# Side-chain chemistry of a minibinder against a PoNi domain protein

A surface that mixes acidic side chains with exposed aromatic rings poses a chemical problem: a binder must cover the nonpolar groups without stripping water from charges it cannot pair. Here that surface belongs to a PoNi C-terminal domain-containing protein from Burkholderiales, and the binder has 63 residues in three helices. All structures are modeled, and every effect on binding is a prediction rather than a measurement.

Target sequence: MPATRKRALRAIDPDEAARHHELLRGLFAAEVEFRRRLAHDDLGDADWDPAWGEDDDYFENVYWCAWLLFLVGNPADVPAMWRAKYDVEFDLQCGFDIENMLGAGPGRTVAWLRDQGFQEMADGLAHWCEDDSTERLARWSDERRRYFLGS

Starting binder: MSDEEKVYLIIALYKIVDKAYKESVDFSPEIREALLRAKRILREEMRRLLRRNPELYRIVFSR

Folding the sequences together gives this model.
């Protein structure tokens, strides 16, 4: 249930995200599936309607998971993030920040993707990083921290 | 305006509003709430268009 997953995310100390890596991978997959089902009305009336007021907070769970996985910084999480952004539904495509995929840094991430045969993903991320991205990535992460931690 | 033109416009507007919302942490609560409401409205209109004309999913999933 989205409420249970939100409680789990709220309990994770972002500075200790790596200790919860397997849990975060599971939560992320569940949130992507939740968004897929919402987009195609697969949940029906019994689950949740994102048009209802403050209940939209569950809509943001996938972005919270992604930011925590960014802090873990493992390039092996990138293929799932790429598919979540580009293969699920339009507001994930628009709202899922590419920066989430760069927790290990642009160079290490692109190299890992090329080594594993994810050439299209590697090319896309390499193109995104062609300009000086180091300061942009740090600023983005600080903004995400303030957004999720309430400051 | 055709449904296809509306889908393109909603994608463009959603990206602008979403970026503004993510960067609005230091703005007043009223501004932040207006941006969030705009995102909800655009999301719901897109869902309505796609339910009415599922062929338009091709635009949503194009890279």
């Amino acid at each position: 249930m989205p409420a249970t997953r939100k409680r789990a995310l709220r309990a994770i100390d972002p500075d200790e995200a790596a200790r919860h890596h397997e849990l975060l991978r599971g939560l992320f997959a569940a949130e992507v599936e939740f968004r897929r089902r919402l987009a195609h009305d697969d949940l029906g009336d019994a689950d949740w309607d994102p048009a209802w007021g403050e209940d939209d907070d569950y809509f943001e769970n996938v972005y919270w998971c992604a930011w925590l996985l960014f802090l873990v910084g493992n390039p092996a999480d990138v293929p799932a993030m790429w598919r979540a952004k580009y293969d699920v539904e339009f507001d994930l495509q628009c709202g899922f920040d590419i920066e989430n995929m760069l927790g290990a840094g642009p160079g290490r991430t692109v190299a890992w993707l090329r080594d594993q045969g994810f050439q299209e993903m590697a090319d896309g991320l390499a193109h995104w990083c062609e300009d000086d991205s180091t300061e942009r990535l740090a600023r983005w992460s600080d903004e995400r921290r303030r957004y999720f931690l309430g400051s | 305006m055709s449904d296809e033109e509306k889908v393109y416009l909603i994608i463009a507007l959603y990206k602008i509003v979403d970026k503004a919302y993510k960067e609005s942490v230091d703005f007043s609560p009223e501004i932040r709430e207006a941006l969030l409401r705009a995102k909800r409205i655009l999301r719901e209109e897109m869902r309505r268009l796609l339910r009415r004309n599922p062929e338009l999913y091709r635009i949503v999933f194009s890279r």

Each candidate is made from, and compared with, the template, meaning the best design so far. Mutations are always in the binder.

## Contacts along the three helices and the tail

The first candidate combines Asp18 to His with Arg63 to Leu and underperforms in silico. Asp18 only grazes target Cys94 and Gly95, whereas Arg63 rests against target Tyr86 and forms a salt bridge with target Asp87. Leucine cannot keep that charge pair, a plausible cost, but the candidate has no reliable modeled placement.

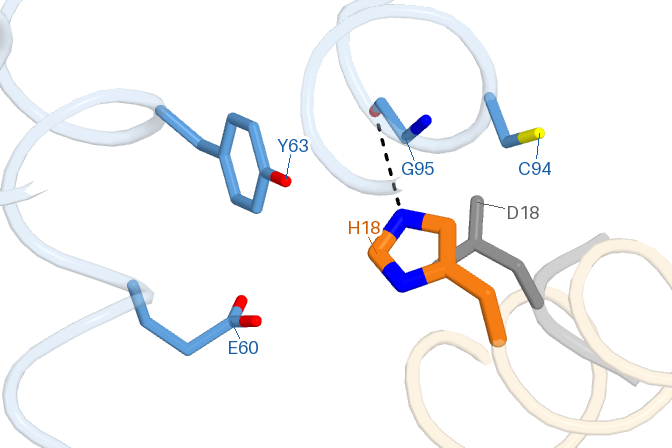
Asp18 to His near target Cys94 and Gly95, with the old side chain gray, the new one orange and target residues blue. The close-ups each come from a single predicted structure, whose polar contacts are dashed; some don't hold up in repeat predictions, and the text doesn't count them.

Met46 to Gln together with Val60 to Glu is predicted to be harmful. Both original side chains lie against target Phe90. The new arrangement is uncertain, but polar groups probably make a poorer cover for this ring, and the glutamate may also be repelled by target Glu89.

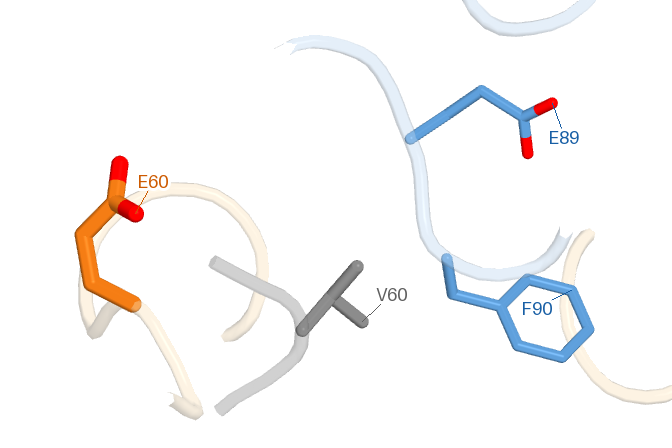
Val60 to Glu, overlaid on the template's pose, with target Glu89 and Phe90.

With Ile11 to Trp and Arg32 to Ile, the binder is predicted to bind more weakly. Ile11 lightly contacts target Phe90 and Cys94, and Arg32 just reaches target Tyr147. The indole may be too bulky or the lost charge may matter; no dependable structure distinguishes these explanations.

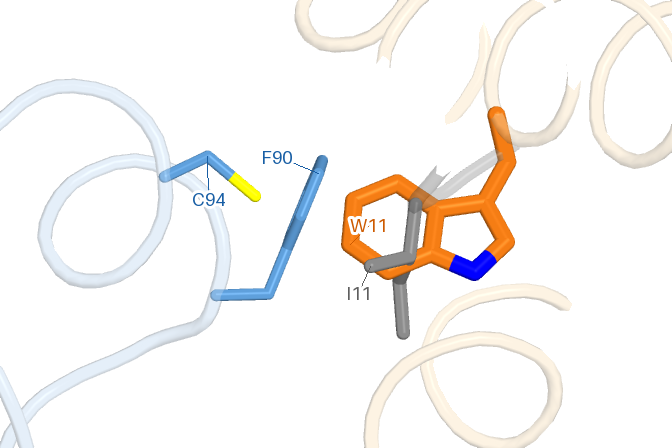
Ile11 to Trp beside target Phe90 and Cys94.

Leu42 to Phe is predicted to be harmless but brings no gain, and it is not retained. Leu42 has only marginal contact with target Phe90. The candidate cannot be positioned with confidence, so there is no evidence that the two rings meet.

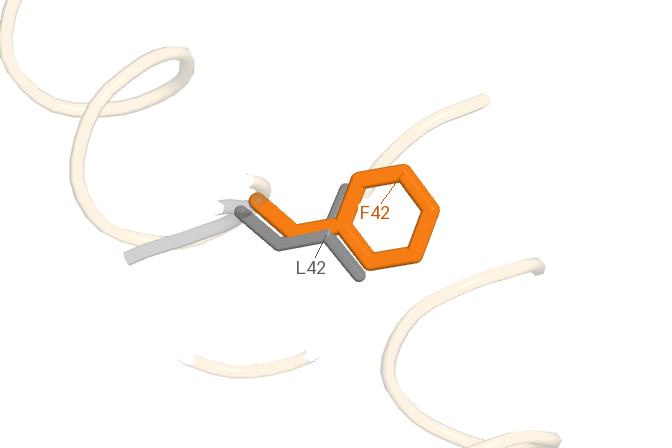
Leu42 to Phe, with no target residue close enough to be drawn.

Pairing Glu23 to Asn with Arg63 to Tyr gives a candidate that underperforms in silico. Glu23 has no consistent partner on the target, so suspicion falls on the loss of Arg63's salt bridge to target Asp87. This remains an inference, as the mutations come together and the bound geometry is unresolved.

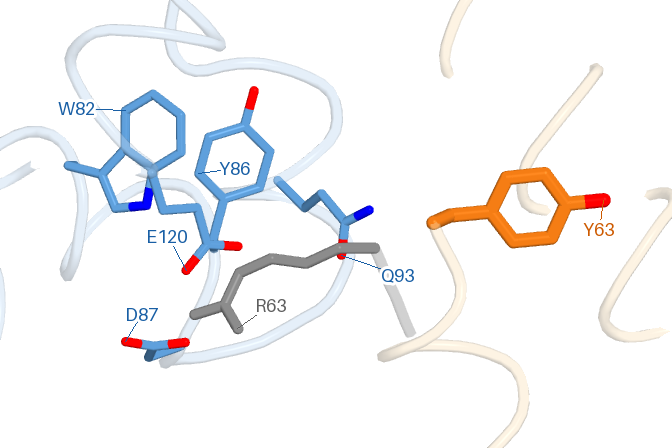
Arg63 to Tyr, overlaid on the template's pose, near target Tyr86, Asp87 and Glu120.

Lys39 to Gln and Arg47 to Val are jointly predicted to be harmful. Lys39 brushes target Glu60, and Arg47 brushes target Leu38. These faint contacts explain little and the new ones are unknown, although removing positive charge may reduce attraction to an acidic surface.

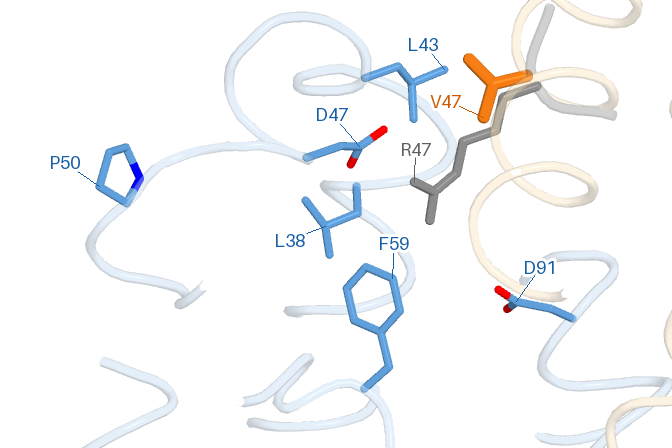
Arg47 to Val with target Leu38, Leu43, Phe59 and Asp91.

A candidate carrying Tyr14 to Phe and Arg40 to Glu is predicted to bind more weakly. Tyr14 sits against target Phe90, Asp91 and Cys94, while Arg40 donates a hydrogen bond to the backbone of target Gly53. Either the missing hydroxyl or the charge reversal could be responsible, and the model is too uncertain to decide.

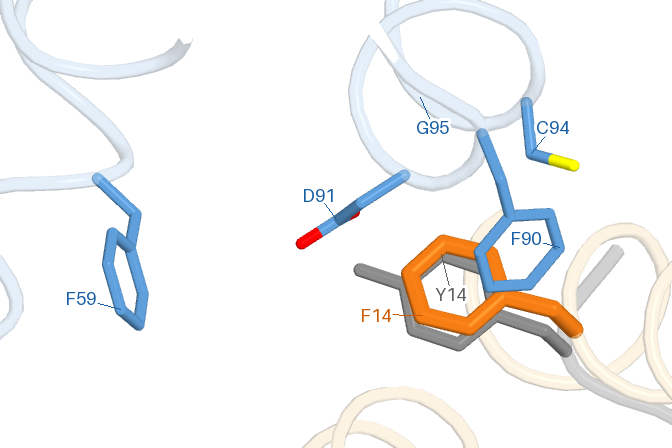
Tyr14 to Phe among target Phe90, Asp91 and Cys94.

Lys15 to Leu leaves predicted binding about the same and is not carried forward. Both side chains lean on target Cys94, which suggests that this contact uses the hydrocarbon stem of lysine and has little need for its charge.

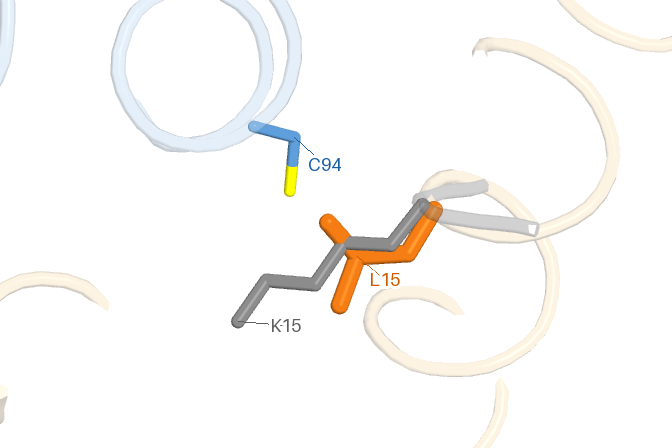
Lys15 to Leu next to target Cys94.

Ile11 to Val, combined with Glu44 to Asp, underperforms in silico. Each mutation removes one carbon. Valine may lose the light touch of Ile11 on target Phe90 and Cys94. Glu44 has no lasting target contact, but aspartate generally suits a helix less well. Neither idea can be checked against a trustworthy complex.

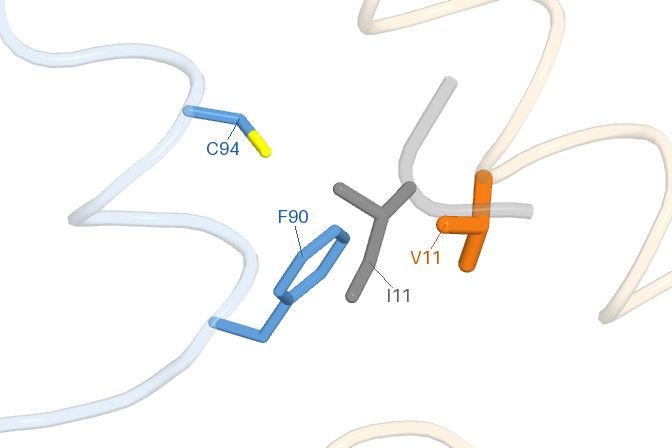
Ile11 to Val beside target Phe90 and Cys94.

On its own, Phe61 to Leu is predicted to be harmful. The phenyl ring lies across the target loop formed by Asp87, Val88 and Glu89. Leucine presumably covers this stretch less well than a broad, flat ring, though its placement is uncertain.

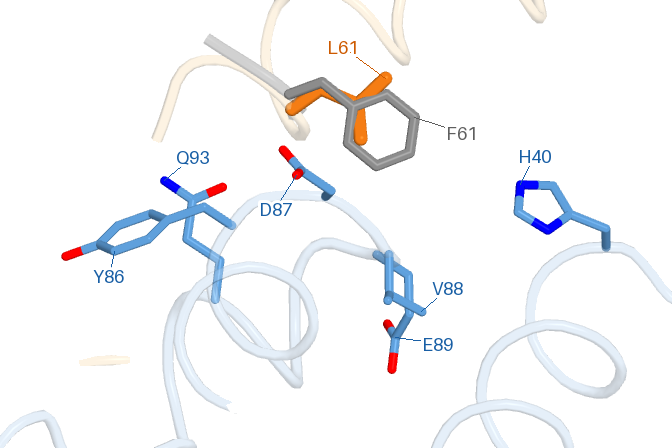
Phe61 to Leu, overlaid on the template's pose, with target Asp87, Val88 and Glu89.

The Arg63 to Val candidate is predicted to bind more weakly. It yields no clear binding mode, but it does isolate position 63. Valine, like leucine and tyrosine before it, cannot form the salt bridge with target Asp87, so all these outcomes fit a preference for positive charge here.

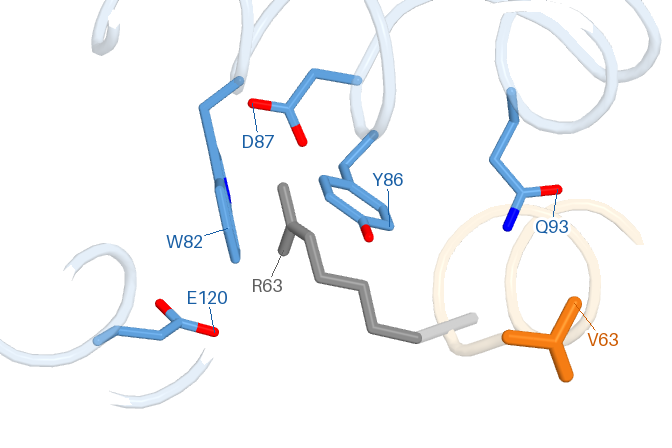
Arg63 to Val near target Tyr86, Asp87 and Glu120.

## Around target Tyr147 and Glu60

With Tyr21 to Leu, the binder is predicted to bind far more tightly, and this candidate replaces the starting design as the template. Both side chains contact target Tyr147. Binder Val25 now also meets target Arg146, suggesting that the smaller leucine lets this end of helix 1 settle more snugly. The gain comes despite binder Asp18 approaching the like charge of target Asp97.

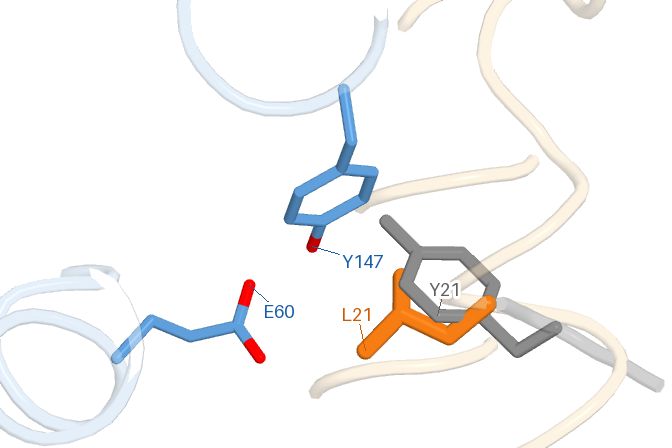
Tyr21 to Leu with target Glu60 and Tyr147.

Leu21 to Ile underperforms in silico, so leucine stays. Contact with target Tyr147 persists and does not explain the difference. Shape may matter, since isoleucine branches closer to the backbone and has fewer comfortable orientations in a helix.

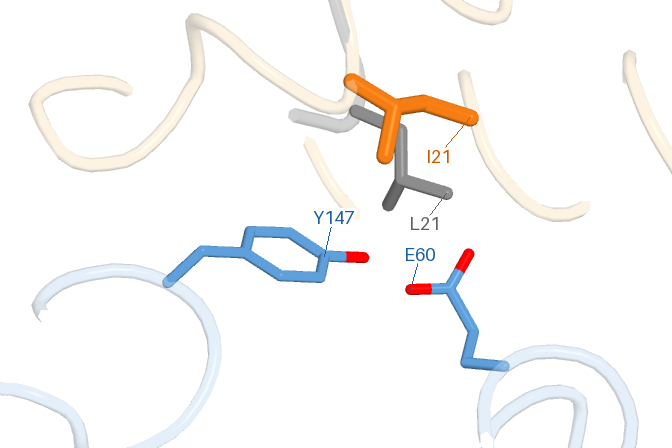
Leu21 to Ile with target Glu60 and Tyr147.

Glu33 to Arg and Leu36 to Arg together are predicted to be helpful, and both enter the template. Where Leu36 merely lies against target Glu60, Arg36 forms a salt bridge with it and a hydrogen bond to target Tyr147. Position 33, previously without a steady partner, now skims target Glu54. Binder Arg37 gains a salt bridge to that glutamate, and binder Asp18 is no longer close to target Asp97. Better charge complementarity is the likely cause, although neither mutation can be credited alone.

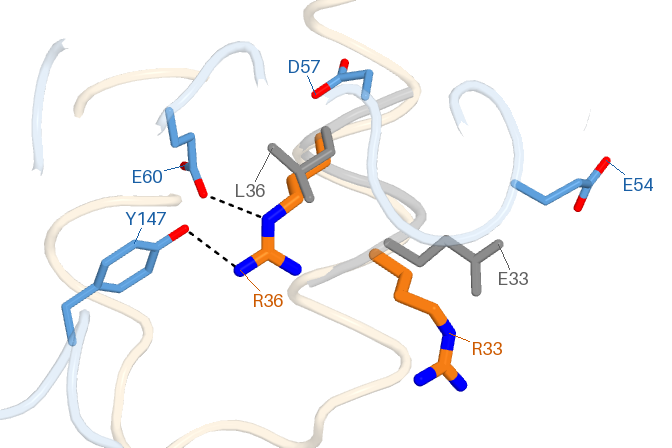
Leu36 to Arg and Glu33 to Arg with target Glu54, Asp57, Glu60 and Tyr147.

## Along the target segment from Asp87 to Gly95

Asp18 to Gln with Tyr57 to Thr is predicted to be strongly harmful. Gln18 presses on target Gly95, which Asp18 only grazes, and Thr57 gives up a slight contact with target His40. Binder Lys22 loses its hydrogen bond to the target Gly95 backbone, and binder Arg63 its salt bridge to target Glu120. These losses may outweigh new polar links from binder Tyr14, Arg33 and Lys39 to target Asp91, Asp55 and Glu60, respectively.

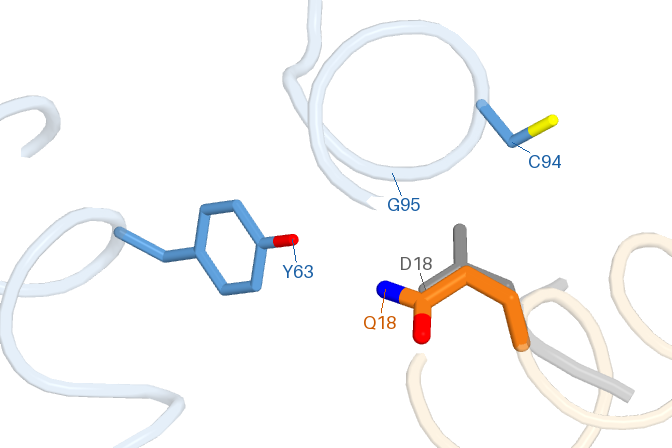
Asp18 to Gln near target Tyr63, Cys94 and Gly95.

The candidate bearing Lys39 to Met and Arg47 to Tyr outperforms the template in silico, and both mutations are kept. Position 47 trades a salt bridge with target Asp41 for packing against target Ala39, Glu89 and Phe90 and a hydrogen bond to target Asp91. Binder Tyr57 also gains a hydrogen bond to target Glu89, while the losses include the salt bridge from binder Arg43 to target Asp91. Lys39 only brushes target Tyr63, and Met39 has no regular contact. A ring with a polar tip plausibly suits this mixed surface in a way the earlier valine cannot, but its contribution is not isolated.

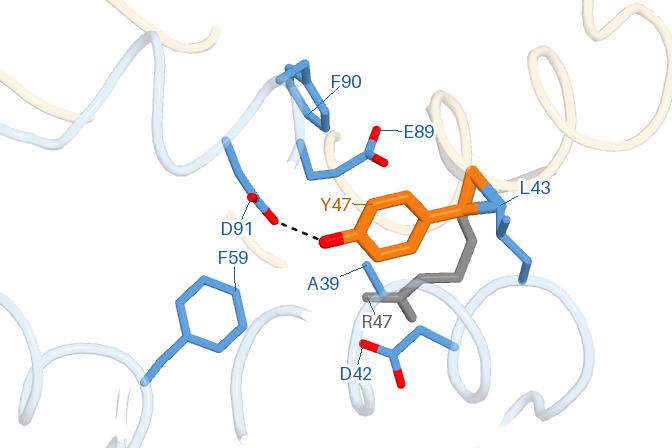
Arg47 to Tyr among target Ala39, Glu89, Phe90 and Asp91.

Combining Tyr14 to Trp with Arg40 to Lys gives a binder predicted to bind far more weakly. Trp14 gains a hydrogen bond to target Asp91 and reaches target Gly95, but lacks tyrosine's contact with target Phe90. Binder Arg43 also leaves that ring, although binder Ile11 moves onto it. Arg40 has no steady contact in this template, and Lys40 only skims target Glu54 and Asp57. The larger indole may disturb the central packing, though the lysine could contribute.

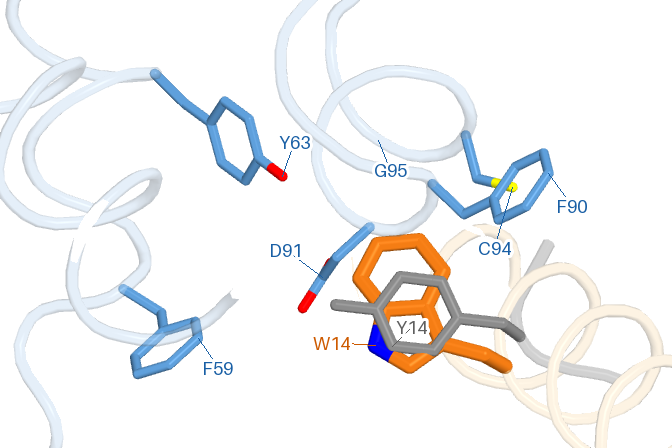
Tyr14 to Trp among target Phe90, Asp91, Cys94 and Gly95.

Leu50 to Ile underperforms in silico by a wide margin. Leu50 makes only glancing contact with target Glu89, which isoleucine loses. Binder Tyr57 also releases that glutamate, and the hydrogen bond from binder Tyr47 switches to it from target Asp91. Leucine therefore appears to act indirectly, by helping to position the neighboring tyrosines.

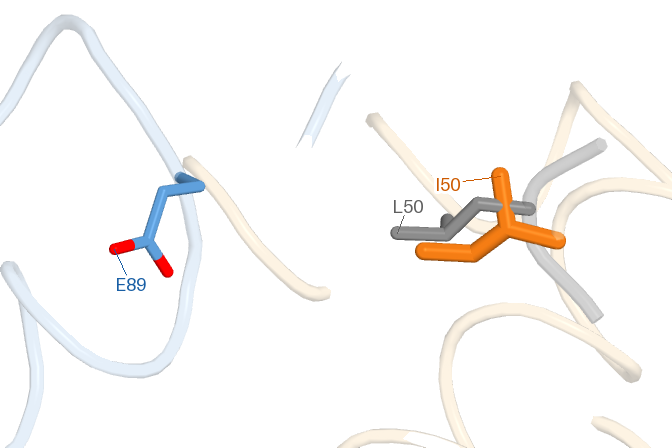
Leu50 to Ile beside target Glu89.

Tyr14 to His plus Phe61 to Ser is predicted to be very harmful. His14 preserves the contacts with target Phe90, Asp91 and Cys94 and adds a hydrogen bond to the aspartate, whereas Ser61 loses hold of target Asp87 and Val88. Binder Arg43 also leaves target Phe90 and approaches the like charge of target Arg35. Loss of the Phe61 ring is a likely factor, consistent with the earlier leucine mutation, but histidine may share responsibility.

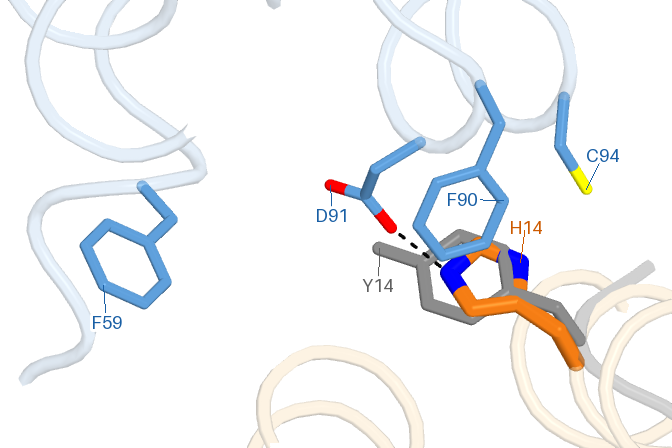
Tyr14 to His among target Phe59, Phe90, Asp91 and Cys94.

## The assembled interface

The best design overall carries Tyr21 to Leu, Glu33 to Arg, Leu36 to Arg, Lys39 to Met and Arg47 to Tyr. It is predicted to bind far more tightly than the starting binder, and its interface is modeled with confidence.

Final binder: MSDEEKVYLIIALYKIVDKALKESVDFSPEIRRALRRAMRILREEMYRLLRRNPELYRIVFSR

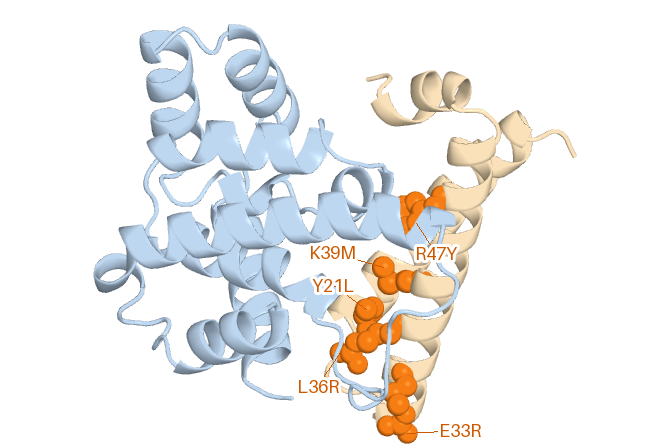
The final complex, with the target pale blue, the binder pale orange and side chains that differ from the start as orange spheres.

## What the target asks of a binder

The predictions favor a largely nonpolar enclosure for target Phe90, supplied by binder Tyr14, Met46, Tyr47 and Val60 together with Arg43. Tyrosine suits its acidic border, where binder Tyr47 and Tyr57 hydrogen bond to target Asp91 and Glu89, apparently supported by binder Leu50. The models also prefer phenylalanine at binder position 61, over target Asp87 and Val88, and leucine at position 21, against target Tyr147.

Around these patches, they favor long, positively charged side chains. Binder Lys22 pairs with target Asp97, Arg33 with target Glu54 and Asp55, Arg36 with target Glu60, and Arg63 with target Asp87 and Glu120. Binder Asp18 again lies near target Asp97 in the final model, a possible repulsion that remains unresolved.

The predictions argue against isoleucine at binder positions 21 and 50, a smaller side chain at 61 and an uncharged one at 63. Less directly, paired mutations caution against replacing Tyr14 or making positions 46 and 60 polar. New hydrogen bonds alone are a poor guide, since several candidates gain them while losing other contacts and are predicted to bind far more weakly.